# Engineering an antibody Fv against an AlpA family protein

The target was an AlpA family phage regulatory protein from Burkholderiales, possibly a single domain of it.

Target sequence: MSEPVIPSGAQCLPPAKARAKFGKGNTWLWDKVKNDPDFPKPVYLGPKSPVFIEQHLDAYIAKCALRSAEAV

Starting Fv: VH: EVKLVESGGGLVKPGGSLKLSCTASGIIHEYGAESWVRQIPEKRLEWVASILYNGKTSYPDSVKGRFTISRDNVRNILYLQMSSLRSEDTALYYCARSDGDEYWGQGTLVTVSS VL: DIVMTQAAFSNPVTLGTSASISCRSTKSLVNSFGVTYLYWYLQKPGQSPQLLIYQGSNRASGVPDRFSSSGSGTDFTLRISRVEAEDVGVYYCAQDKNFTETFGGGTKLEIK

The site centered on target residues Y44 to V51, two short strands joined by a turn at P47 and K48. Flanking it were the N-terminal region and a helix bearing W30, V33 and K34. Binder residues are marked VH or VL, and all others belong to the target. Numbering is sequential along each chain.

All structures and binding outcomes were computed rather than measured. Each mutant was made from, and compared with, the best design so far, called the baseline.

## VL D96L

VL D96, in CDR-L3, lay against G46 and P47 and hydrogen-bonded to the K48 and S49 backbone and the S49 side chain. With leucine here, binding was predicted to be compromised. No reliable complex emerged, but a bulky nonpolar group may be poorly suited to this polar turn.

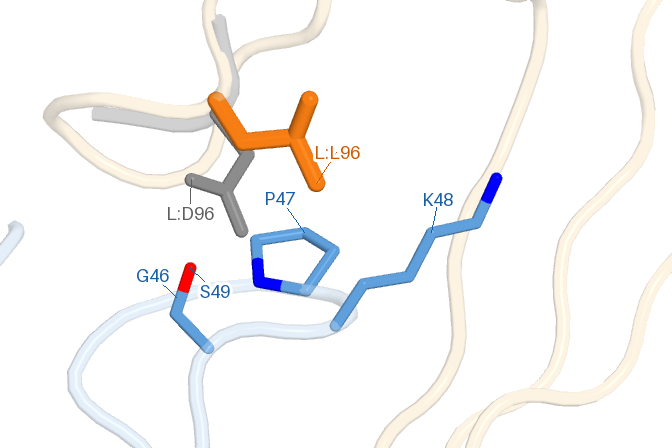
VL D96L beside target G46 to S49, with the old side chain gray, the new one orange and target residues blue. Dashes in these pictures mark polar contacts in a single prediction; the text counts only contacts that most of the models share.

## VL D96E

Glutamate lengthened the same turn-binding side chain by one carbon. Relative to the baseline, it seemed to leave predicted complex formation unaffected. VL E96 reproduced the hydrogen bonds to K48 and S49, suggesting room for a longer acid. The baseline was kept.

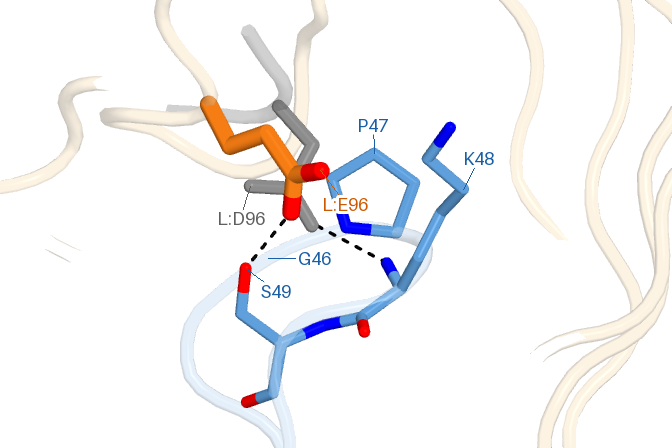
VL D96E beside target G46 to S49.

## VL F33W/Y37I/E101L

VL F33 touched I6 and C12, VL Y37 rested on L45 and S49, and VL E101 formed a salt bridge with K48. The combined substitutions were expected to weaken binding. Tryptophan additionally reached V43 and L45, isoleucine kept only L45, and leucine touched K48 without pairing its charge. The lost salt bridge was a plausible cause, though the three effects could not be separated.

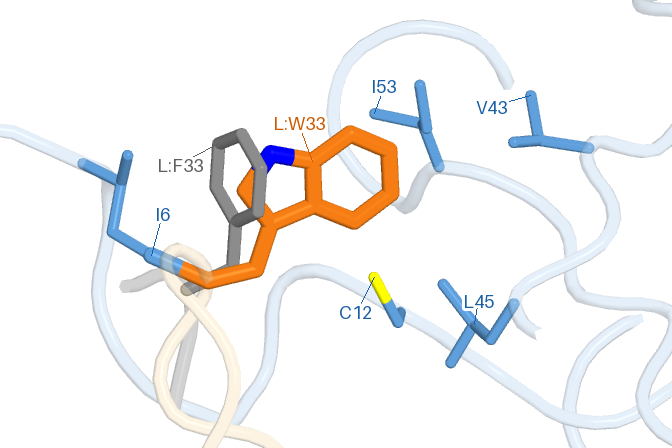
VL F33W with target I6, C12, V43 and L45, the old binder superposed on the new pose.

## VH D101L

VH D101, in CDR-H3, hydrogen-bonded to N26. With leucine, predicted binding worsened. The new side chain lay against K48 instead, and VH Y53 lost its hydrogen bond to the P42 backbone. Removing an acid near a lysine may have been unfavorable.

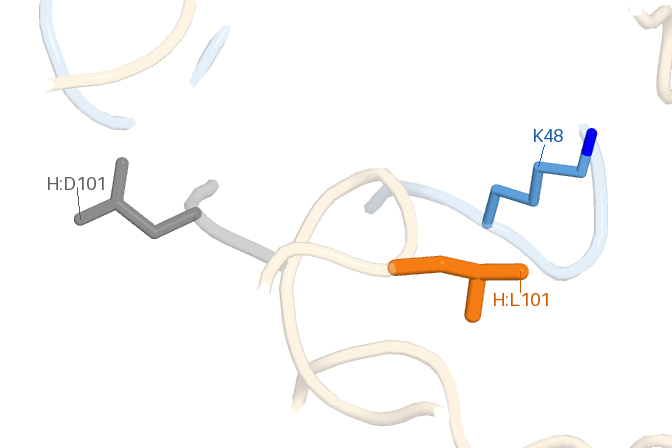
VH D101L near target K48, the old binder superposed on the new pose.

## VL F99V

The ring of VL F99, in CDR-L3, covered Y44 through P47. Valine was predicted to compromise binding. It only grazed M1 and P47, so this short, β-branched side chain appeared to be a poor fit along the strand.

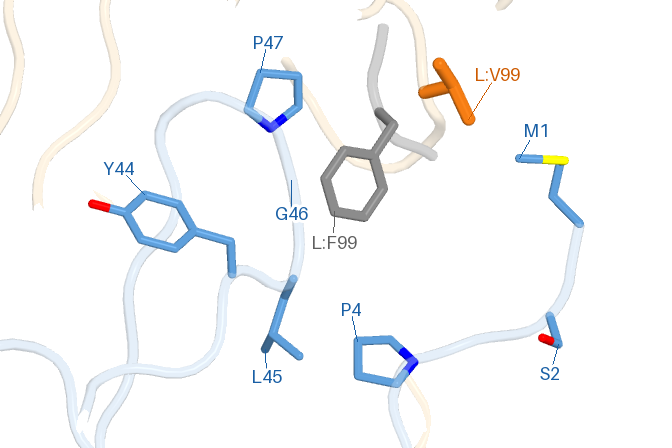
VL F99V beside target M1 and Y44 to P47.

## VL F33P

Proline replaced the CDR-L1 ring that touched I6 and C12. It appeared to leave modelled complex formation unaffected, and the baseline stood. VL P33 retained only C12, implying that aromatic contact with I6 was dispensable.

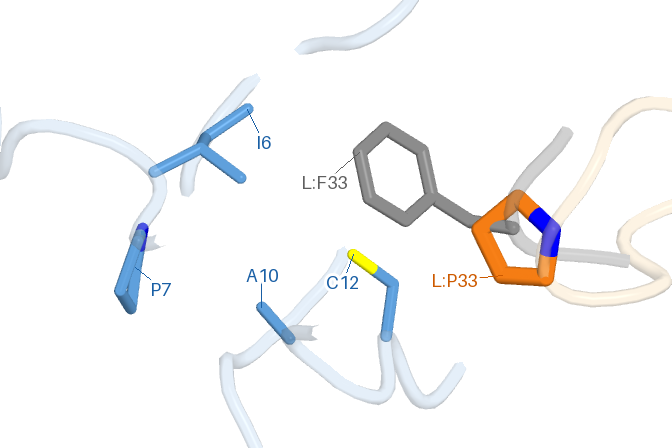
VL F33P near target I6, P7, A10 and C12.

## VL F99I

Isoleucine, one carbon larger than valine, replaced the ring covering Y44 through P47. The prediction was for weaker binding. The complex could not be modelled with confidence, but a second β-branched residue suggested that hydrophobicity alone was insufficient here.

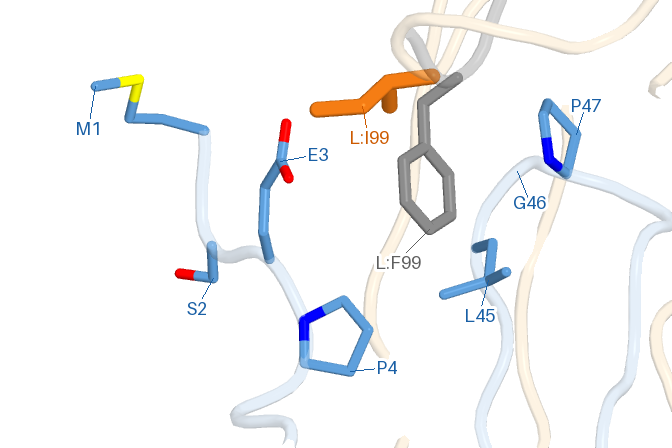
VL F99I near target L45, G46 and P47.

## VL F99K

The same ring was exchanged for flexible, charged lysine. Predicted binding held, and the baseline was retained. VL K99 scarcely reached P47, while VH W47 gained contact with that proline. The ring was thus replaceable, and valine and isoleucine may have suffered from their branching near the backbone rather than simply from lost contact.

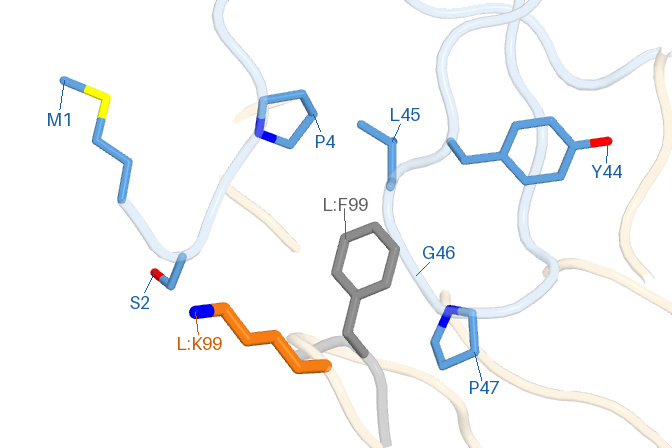
VL F99K beside target Y44 to P47.

## VH Y31T/E102Q with VL E101D

VH Y31 contacted W30, V33, K34 and K41, with a backbone hydrogen bond to Y44. VH E102 and VL E101 both met K48. Together, the substitutions were predicted to compromise binding. No dependable pose was obtained, so blame could not be divided among losing the ring, neutralizing one acid and shortening the other.

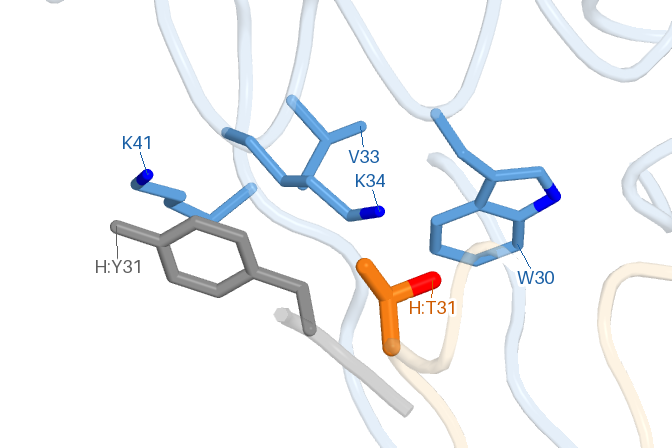
VH Y31T near target W30, V33, K34 and K41.

## VL Y54V

Framework residue VL Y54 rested on P15 and hydrogen-bonded to the A16 backbone. Valine seemed to leave predicted complex formation unaffected and was not adopted. It made no consistent target contact, suggesting that this edge of the interface contributed little.

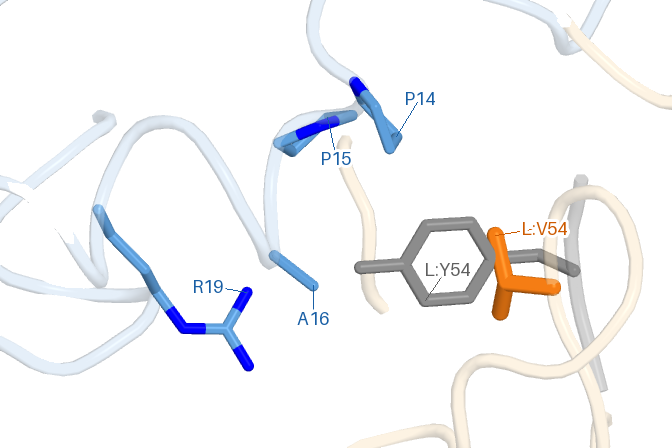
VL Y54V near target P14, P15, A16 and R19.

## VH E30Q

VH E30, in CDR-H1, lay against K34. Exchanging its acid for an amide was expected to leave binding unchanged, so the baseline remained. Glutamine had no persistent target contact, and the nearness of opposite charges had apparently mattered little.

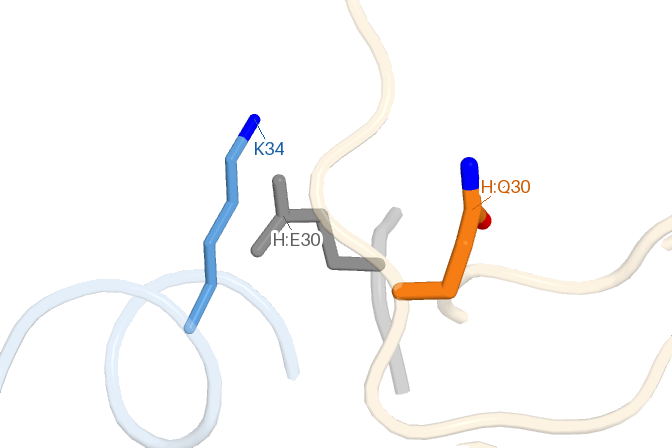
VH E30Q near target K34.

## VL E101D

This mutant shortened only the CDR-L3 glutamate that paired with K48. Predicted binding worsened. Aspartate touched P47 and made no salt bridge, probably because its carboxylate fell short of the lysine. Both earlier combinations that altered VL E101 may have shared this defect.

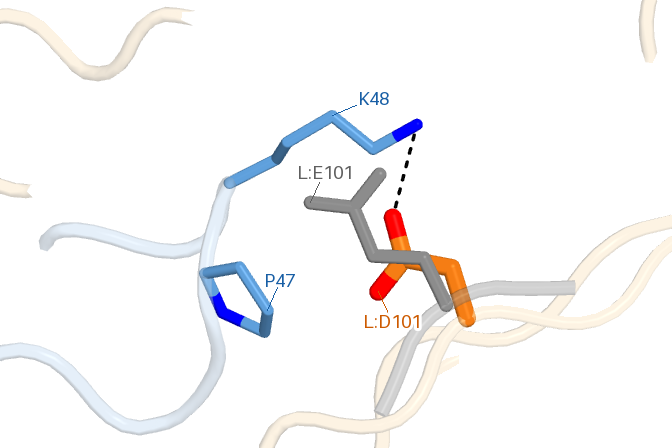
VL E101D beside target P47 and K48.

## VL V35T

VL V35, in CDR-L1, contacted L45 and V51. With threonine, which exchanges a methyl for a hydroxyl, binding was predicted to improve, and this mutant became the baseline. VL T35 kept L45 but lost V51 and formed no new hydrogen bond to the target. The contacts did not explain the gain.

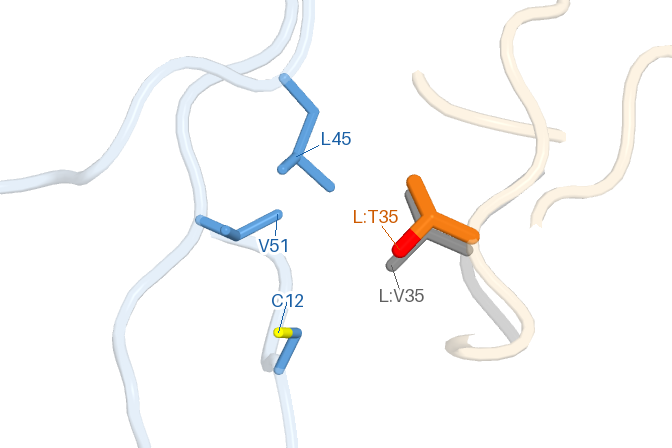
VL V35T near target C12, L45 and V51.

## VL D96G

Glycine removed the side chain that hydrogen-bonded to the K48 and S49 turn. Relative to the new baseline, modelled complex formation seemed unaffected, and aspartate was kept. VL G96 only brushed G46 and S49. The hydrogen bonds therefore appeared nonessential, and leucine's penalty more likely came from placing nonpolar bulk against the turn.

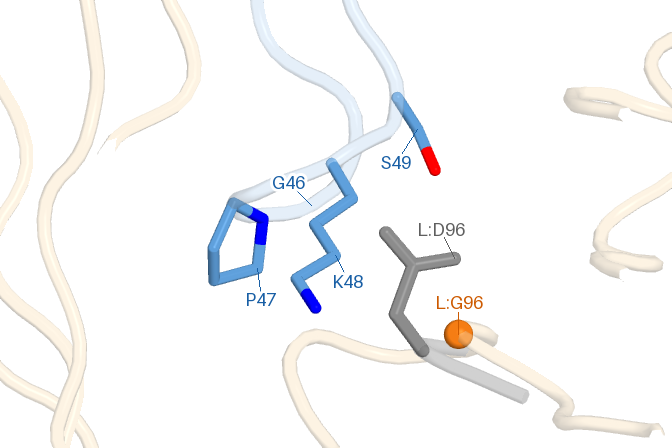
VL D96G beside target G46 to S49.

## VL Y37F

In this baseline, VL Y37 touched only L45. Removing its hydroxyl was expected to strengthen binding, and the substitution was carried forward. VL F37 contacted both L45 and S49, although VH D99 lost its backbone hydrogen bond to W30. The ring may have settled better against the strands without an unpaired hydroxyl.

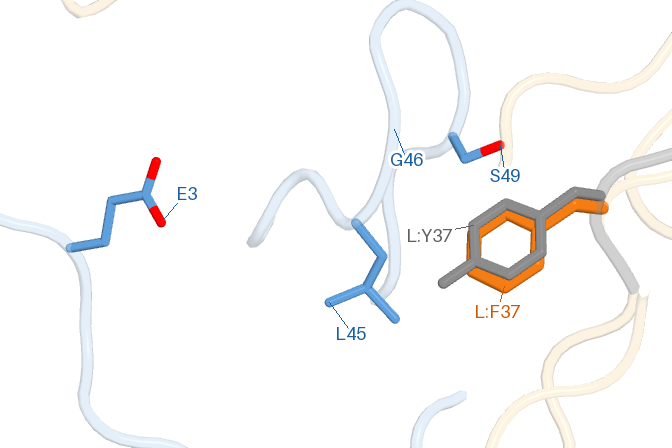
VL Y37F beside target L45, G46 and S49.

## VH L52I with VL F33R/Y39Q

VH L52 contacted Y44 and P47, VL F33 touched I6 and C12, and VL Y39 hydrogen-bonded to S49 and the K48 backbone. Predicted binding improved, and all three substitutions were retained.

VH I52 kept Y44, VL R33 hydrogen-bonded to the A10 backbone, and VL Q39 lay against K48. In CDR-H2, VH Y53 gained contacts with E3 and P42, and VH N54 hydrogen-bonded to E3. Added polar contacts with the N-terminal region may have helped, but no single substitution could be credited.

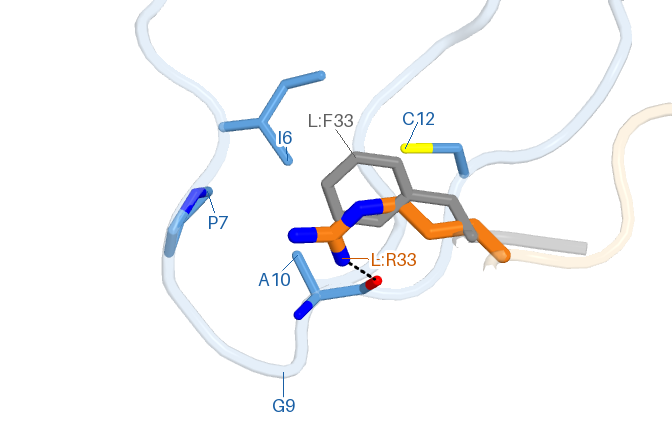
VL F33R near target I6, P7, G9, A10 and C12.

## The resulting design

The best design combined VH L52I with VL F33R/V35T/Y37F/Y39Q. Its predicted binding was far better than that of the starting Fv, and its interface was modelled with confidence.

Final Fv: VH: EVKLVESGGGLVKPGGSLKLSCTASGIIHEYGAESWVRQIPEKRLEWVASIIYNGKTSYPDSVKGRFTISRDNVRNILYLQMSSLRSEDTALYYCARSDGDEYWGQGTLVTVSS VL: DIVMTQAAFSNPVTLGTSASISCRSTKSLVNSRGTTFLQWYLQKPGQSPQLLIYQGSNRASGVPDRFSSSGSGTDFTLRISRVEAEDVGVYYCAQDKNFTETFGGGTKLEIK

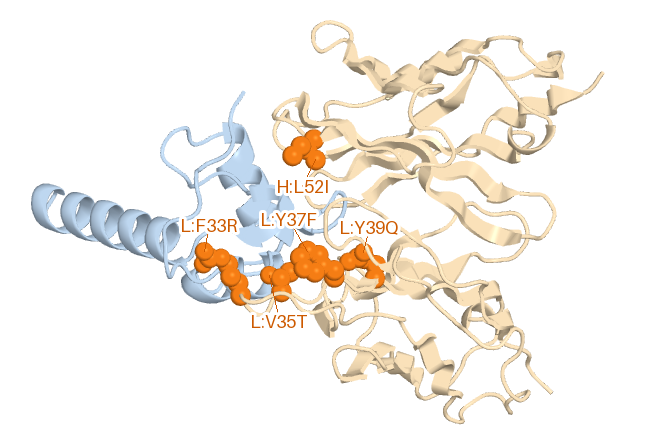
The final complex, with the target pale blue, the binder pale orange and side chains that differ from the start as orange spheres.

## What this target favors

The predictions favored a binder built around the Y44 to V51 strands and turn. K48 called for an acid with enough reach, best shown by glutamate at VL 101. In the final model it also paired with VH E102 and hydrogen-bonded to VL Y41. Beside L45, threonine was preferred to valine at VL 35, and phenylalanine to tyrosine at VL 37. VH Y31 and VH Y53 bound the P42 to Y44 stretch, though neither was tested alone. VH I52, VL R33 and VL Q39 were supported only as a set.

Against the turn, VL 96 accepted aspartate, glutamate or glycine, and VL 99 accepted phenylalanine or lysine. The peripheral positions VH 30, VL 33 and VL 54 tolerated losing contacts. The predictions argued against leucine at VL 96 or VH 101, β-branched hydrophobic residues at VL 99, and a shortened acid at VL 101.